Scientist: The target is an archaeal PilT domain protein: MKVLLDTSLLLPTLGIEVERADKILKRLRDHELYYSDFSILECLWVVNSLKKKGKFDYDSFESGIKSILECYAKADINAEIVLKAFEIHEMGHKDIIDCLLYSTALHNNMKFASLDNELKKFVRNNNLEYIFFK

The starting design is a 68-residue minibinder: QTEEERAKLLALRFLLYIILNSGSGSSSSSSSFTPEEKKQIIEKLTKMIRKDFGDEAGDEFEKLAKLN

A model of the two together, with the target as the first chain:
């Protein structure tokens, strides 16, 4: 099936450890994996923070970013996706990037692979379509 | 928190870039945004930024939107 990866699930491919990511990534390996430019941008922000702290492995990052760009498919946005994301944000979810990623997965008929329990709870509590991968 | 807010504002400026370039021959990141949709989305985005990040951030964002 088609699965959009949240930012935290892209980071391990870039050589950045993320707690609880290993188990879900193993379940994802036989699926068609998608990324969003907004998640890539967030990954770059994390990388910049790690560089400032001297904790950055450039070789792992370079190899990982090439792997994502060559092996994963990109999920694009359109007006419907953006307007839905604003609607979700106005309902009370304060992280606009989460809203954009969820809306991207929804409108592209993808499951959304995420470790964000706050978002999952918000989606259930507001009767939004529950599209999370496992 | 201020660092997280800057990251979110950066992402929203990138969204503005995508929207403004959707009809100018950008192929890989281009999406179907009509002129009416661009205007509507930019207005909503500016309003959201003023509400969530303050009037100064909203003014800066609006200025960037008008340059294009």
């Amino acid at each position: 099936m088609k699965v959009l990866l949240d930012t935290s699930l892209l980071l391990p491919t870039l050589g950045i450890e993320v707690e609880r990511a290993d188990k879900i990534l193993k379940r994802l390996r036989d699926h068609e994996l998608y990324y969003s430019d907004f998640s890539i941008l967030e990954c770059l922000w994390v990388v910049n923070s790690l560089k400032k702290k001297g904790k950055f492995d450039y070789d792992s990052f370079e190899s990982g970013i090439k792997s994502i760009l060559e092996c994963y498919a990109k999920a694009d946005i359109n007006a419907e996706i953006v307007l839905k994301a604003f609607e979700i944000h106005e309902m009370g979810h304060k992280d606009i990037i989460d809203c954009l990623l969820y809306s991207t997965a929804l409108h592209n008929n993808m499951k959304f692979a995420s470790l964000d329990n706050e978002l999952k709870k918000f989606v259930r509590n507001n009767n939004l379509e529950y599209i999370f991968f496992k | 928190q201020t660092e997280e807010e800057r990251a979110k504002l950066l992402a929203l400026r990138f969204l503005l870039y995508i929207i403004l370039n959707s009809g100018s021959g950008s192929s890989s990141s281009s999406s179907s945004f009509t002129p009416e949709e661009k205007k509507q989305i930019i207005e909503k985005l500016t309003k959201m930024i003023r509400k969530d990040f303050g009037d100064e951030a909203g003014d800066e964002f609006e200025k960037l939107a008008k340059l294009n």

Where do they meet?

Colleague: Binder helix 1 lies across target F38, L41, W45, I96 and I97. Helix 2 covers target A79, V82, L83, F86 and H89, and the connecting loop sits near target I77. All structures and binding outcomes here are computational predictions, not experimental measurements.

Scientist: The first trial is K44->H. In helix 2, that lysine rests against target L83 and F86.

Colleague: It is predicted to bind about as well as the start, which remains the current lead. Histidine keeps target F86 and trades L83 for E90, apparently an even exchange.

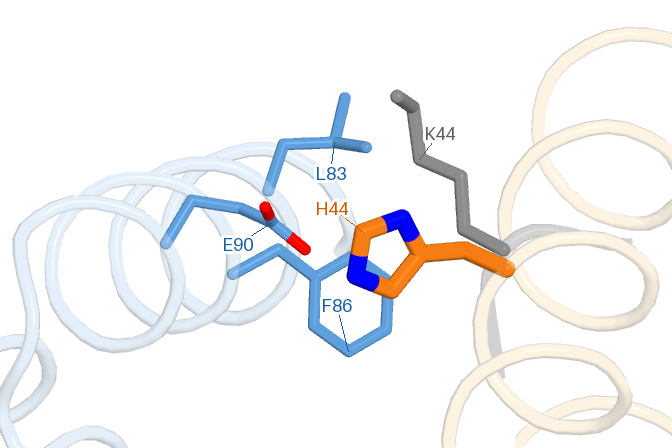
K44->H near target L83, F86 and E90, with old side chains gray, new ones orange and target residues blue. Only one of the repeated predictions is pictured each time, with dashes for its possible hydrogen bonds; the text follows the consensus of the predictions, so the two can differ.

Scientist: What about F14->Y/L15->F in helix 1? F14 touches target D37, F38 and L41; L15 touches target F38 and V82.

Colleague: The pair is predicted to bind far worse, with no reliable placement on the target. Added bulk may crowd target F38, but neither substitution can be singled out.

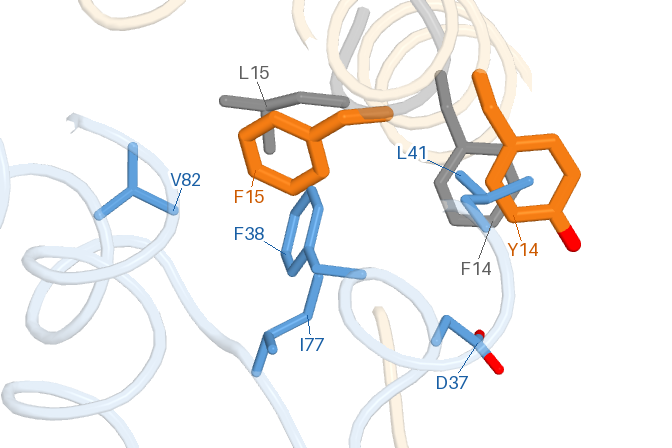
F14->Y/L15->F near target D37, F38, L41, I77 and V82.

Scientist: In helix 2, E37 meets target A79, and Q40 meets target L83. How does E37->P/Q40->H fare?

Colleague: Predicted binding is much worse, and the binder's position becomes uncertain. Proline could disturb the helix, though histidine may contribute too.

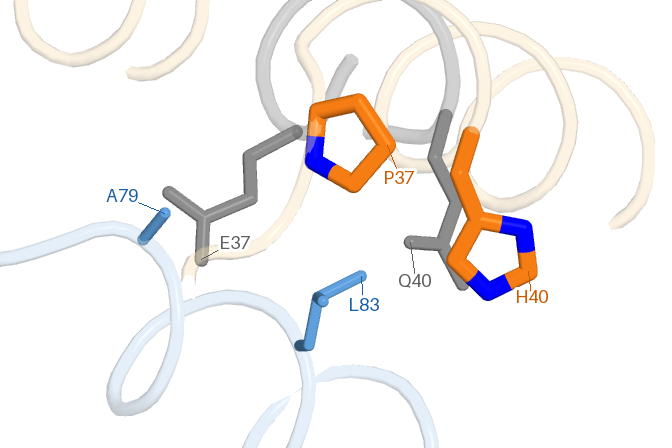
E37->P/Q40->H near target A79 and L83.

Scientist: And M48->L, where methionine lies against target F86, H89 and I96?

Colleague: Predicted binding holds level. Leucine reaches the same residues, suggesting that either greasy side chain serves, although binder K8 leaves target I97 and binder F33 leaves target V82.

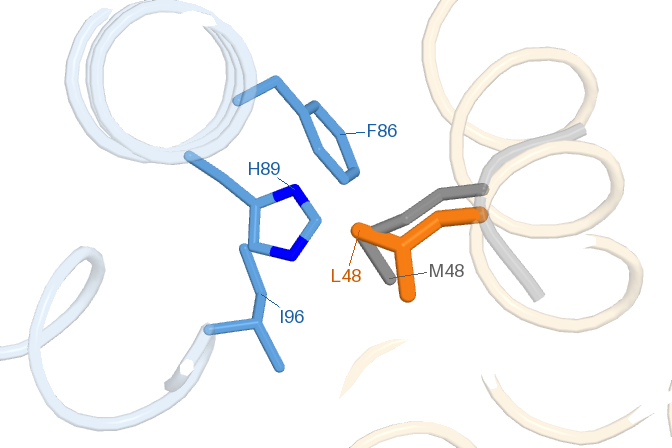
M48->L near target F86, H89 and I96.

Scientist: L12->I alters a helix 1 leucine that touches target I96.

Colleague: It is predicted to bind far worse, without a dependable pose. Isoleucine branches next to the backbone, which may fit poorly in this stretch of helix.

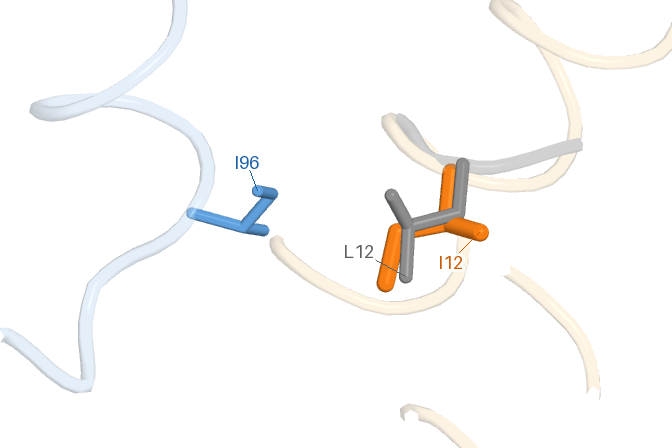
L12->I near target I96.

Scientist: Take A7->G/K8->H. A7 touches target W45, while K8 touches target I97 and forms salt bridges with target E42 and D95.

Colleague: Expected binding is essentially unchanged. Glycine only grazes target W45, histidine lies against target D95, I96 and I97, and binder L15 gains target F86. New packing may offset the lost salt bridges.

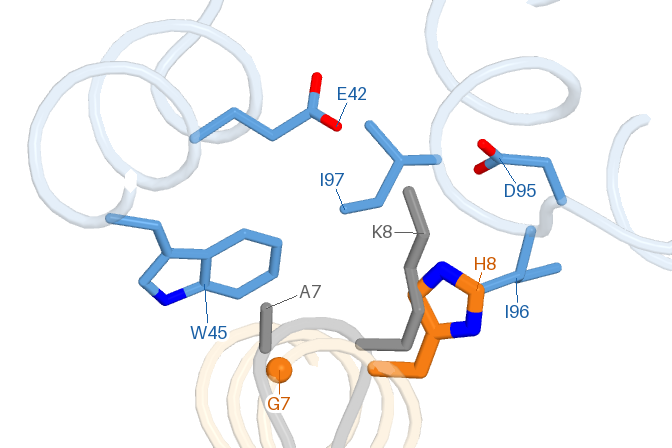
A7->G/K8->H near target E42, W45, D95, I96 and I97.

Scientist: What happens with L45->P? That leucine sits against target F86.

Colleague: The variant is predicted to bind much worse, with no clear docking position. Proline lacks the backbone hydrogen that helices use for hydrogen bonding, so it probably distorts helix 2.

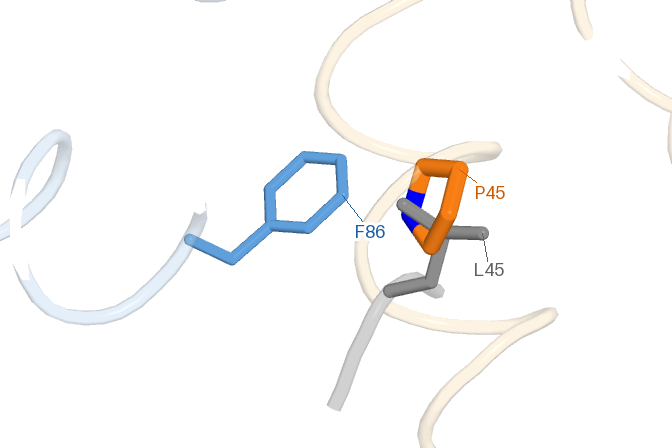
L45->P near target F86.

Scientist: E3->R/F33->R changes E3, beside target W45, and the loop's F33, against target N78, A79 and V82.

Colleague: Far worse binding is predicted, and the complex is poorly defined. Putting a charge on that largely nonpolar loop contact is a plausible cause, but the two effects aren't separated.

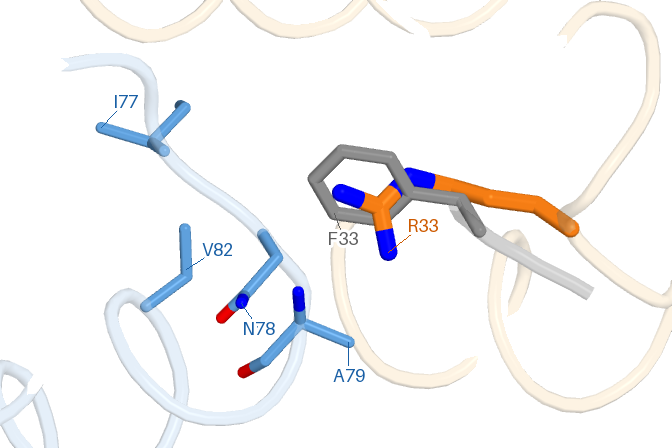
F33->R near target I77, N78, A79 and V82, with the variant laid onto the earlier design's pose.

Scientist: How about R6->Q/K51->R? R6 leans on target W45; K51, in helix 2, has no consistent partner.

Colleague: This is predicted to bind better and becomes the current lead. Glutamine stays on target W45, while arginine hydrogen-bonds to target H89 and forms a salt bridge with target E90. Arginine's reach could explain the gain, though both substitutions may matter.

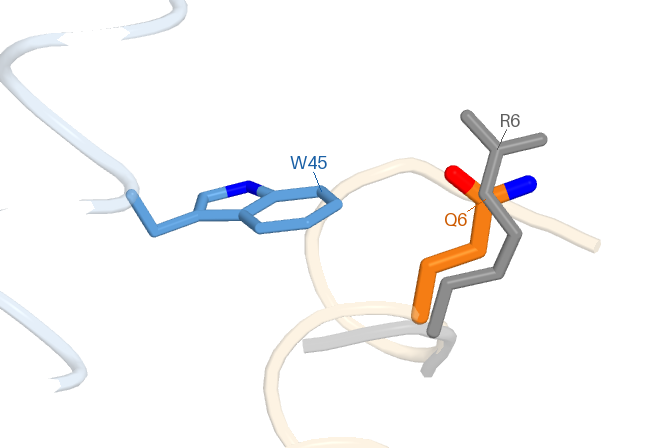
R6->Q near target W45.

Scientist: Then K8->V/F14->W, replacing the lysine paired with target E42 and D95 and the ring on target D37, F38 and L41?

Colleague: It is predicted to bind much like the current lead. Valine just brushes target I96. Tryptophan keeps target D37 and L41, adding a hydrogen bond to D37, but it and binder I18 both leave target F38. Gains and losses may cancel.

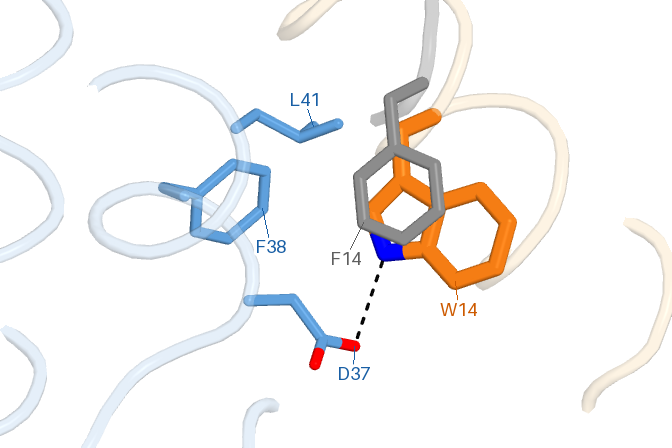
F14->W near target D37, F38 and L41.

Scientist: E37->G/K44->L involves the contacts with target A79 and with target L83 and F86, respectively.

Colleague: Predicted binding is far worse, with no trustworthy arrangement. Glycine may loosen helix 2, although leucine's share is unknown.

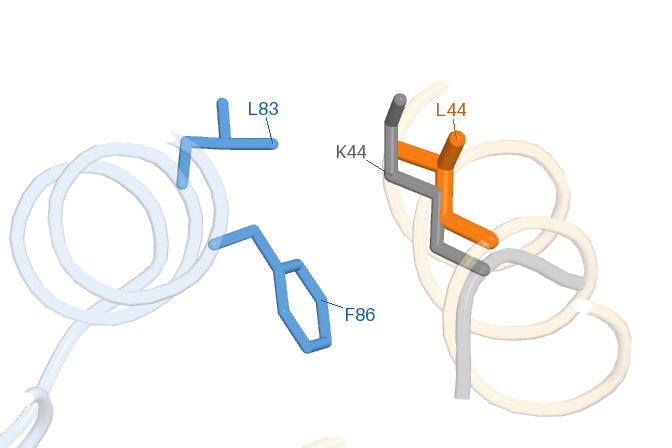
K44->L near target L83 and F86.

Scientist: What does A7->K do, where alanine touches target W45?

Colleague: The design is predicted to bind better, making it the current lead. Lysine seems well suited, laying its carbon chain on target W45 and pairing its charge with target E42. Binder K8 gives up its salt bridges and hydrogen-bonds to target H89. Binder L15 gains target F86, while binder E3 loses a backbone hydrogen bond to target W45.

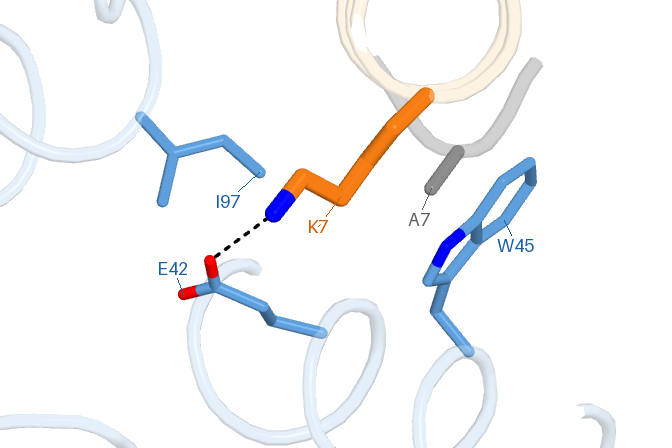
A7->K near target E42, W45 and I97.

Scientist: Consider L10->F/K44->V. L10 touches target L41 and W45, and K44 spans target L83 and F86.

Colleague: Together they are predicted to bind worse. Phenylalanine keeps both partners, valine keeps only target F86, and binder K7 loses its salt bridge with target E42. That loss may matter, but either substitution could be responsible.

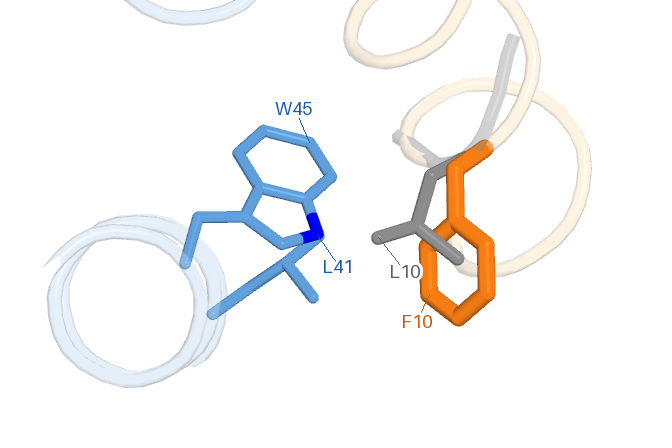
L10->F near target L41 and W45.

Scientist: And L15->Y? Leucine now contacts target F38, V82 and F86.

Colleague: It is predicted to bind far worse, with no settled pose. The earlier variant containing F15 fares similarly, suggesting this hydrophobic pocket has little room for a ring.

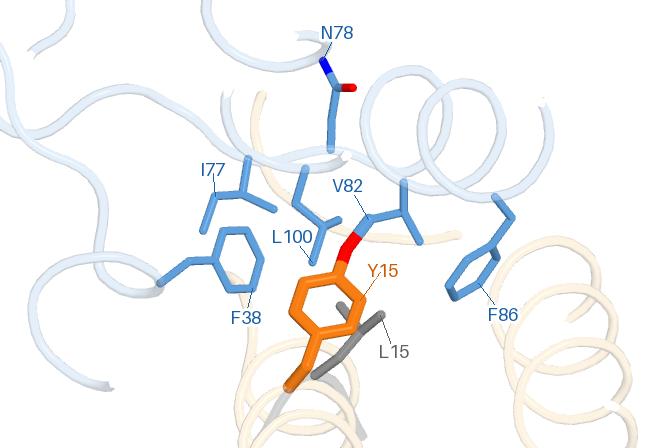
L15->Y near target F38, I77, N78, V82, F86 and L100.

Scientist: What about E37->F, at the glutamate beside target A79?

Colleague: Much worse binding is predicted. The ring reaches target A79, V82 and L83, but binder Q40 loses target L83, binder L15 loses target F86, and binder K8 loses its bond to target H89. It may nudge the helices out of place. Every variant replacing E37 fares badly, which its modest contact doesn't explain.

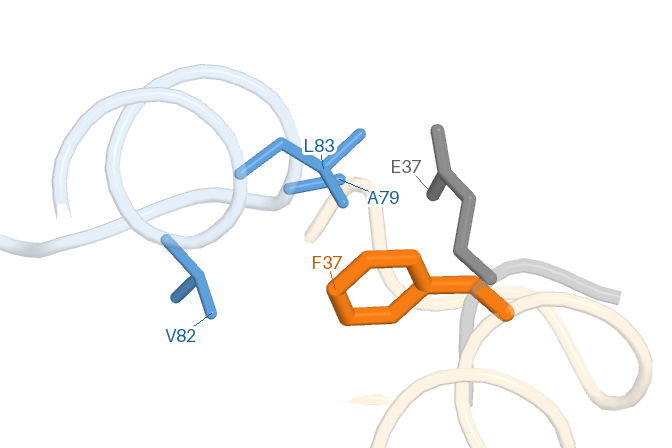
E37->F near target A79, V82 and L83.

Scientist: E3->M changes the glutamate touching target W45.

Colleague: There is no real change in predicted binding. Methionine also rests on target W45, so this position's charge seems unimportant.

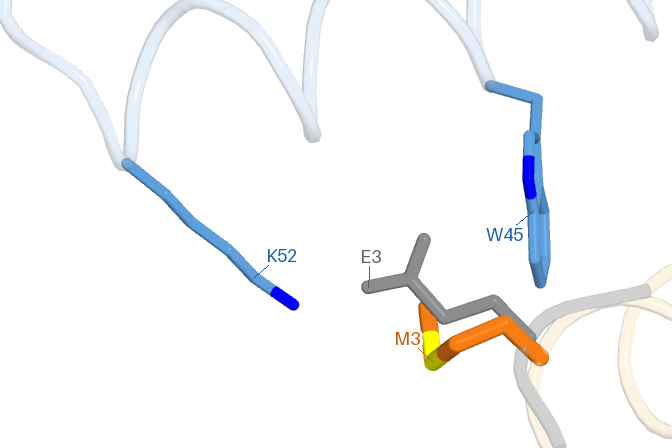
E3->M near target W45 and K52.

Scientist: How does A11->N fare, with alanine sitting against target I97?

Colleague: This one is predicted to bind worse. Asparagine touches target L41 and I97 and hydrogen-bonds to target W45. However, binder Q6 leaves target W45, and binder K7 and K8 lose their bonds to target E42 and H89, respectively. A larger, polar group probably disrupts a close fit.

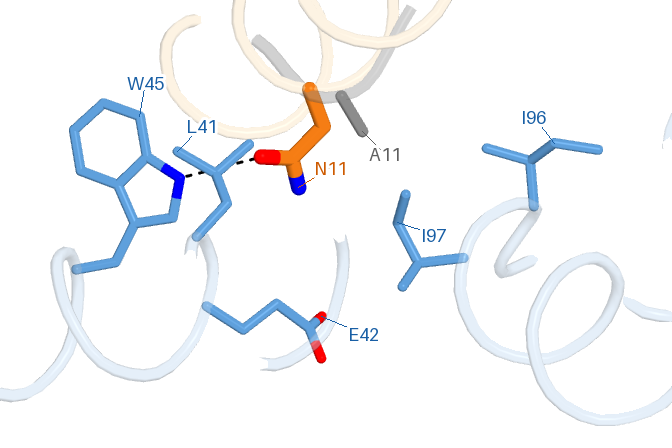
A11->N near target L41, E42, W45, I96 and I97.

Scientist: In K8->W/F14->V, the outgoing lysine bonds to target H89, and the phenylalanine covers target D37, F38 and L41.

Colleague: Predicted binding stays about even. Tryptophan spreads over target K94, D95, I96 and I97, hydrogen-bonding to D95, while valine retains target F38 and L41. Binder D52 gains a hydrogen bond to target H89. The larger residue may compensate for the smaller.

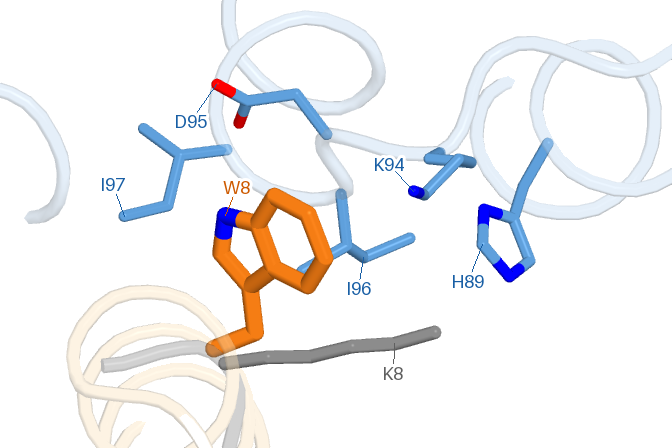
K8->W near target H89, K94, D95, I96 and I97.

Scientist: And K8->Q/L12->Y? K8 has that bond to target H89, and L12 touches target I96.

Colleague: The pair is predicted to bind better and becomes the current lead. Glutamine hydrogen-bonds to target D95 and the backbone of target I96. Tyrosine keeps the I96 contact and takes over the bond to target H89. Both plausibly suit this partly polar edge, and tyrosine avoids isoleucine's early branch, but neither earns the credit alone.

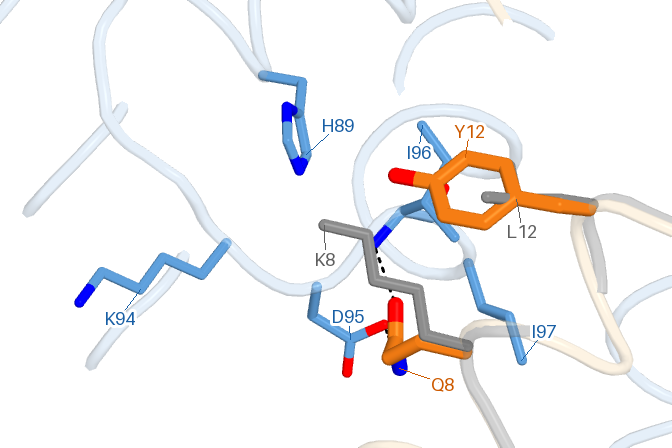
K8->Q/L12->Y near target H89, K94, D95, I96 and I97.

Scientist: Which design is best overall?

Colleague: That one, carrying R6->Q/A7->K/K8->Q/L12->Y/K51->R, is predicted to bind far better than the start. Its sequence is: QTEEEQKQLLAYRFLLYIILNSGSGSSSSSSSFTPEEKKQIIEKLTKMIRRDFGDEAGDEFEKLAKLN

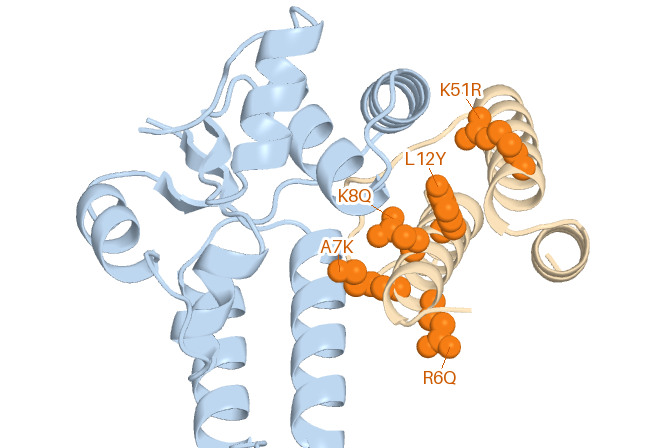
The whole final complex, with the target pale blue, the binder pale orange and side chains differing from the start as orange spheres.

Scientist: So what does this target want from a binder?

Colleague: The predictions favor a hydrophobic core with polar bonds around its rim. Binder L10, A11, F14, L15 and I18 cover the surface around target F38, L41, W45 and I97, while binder F33, I41, L45 and M48 cover the patch around target V82 and F86. Position 11 seems best small and position 15 aliphatic, whereas 3, 14 and 48 allow some variation.

At the rim, they favor lysine at 7 for target E42. They also favor, as pairs, Q8 with Y12, reaching target D95, I96 and H89, and Q6 with R51, touching target W45 and E90, respectively.

They argue against proline in helix 2, rings at 15, isoleucine at 12, asparagine at 11, replacing E37 and, less certainly, arginine at 33. Extra contacts at one position seem to count for little when they cost the neighbors theirs.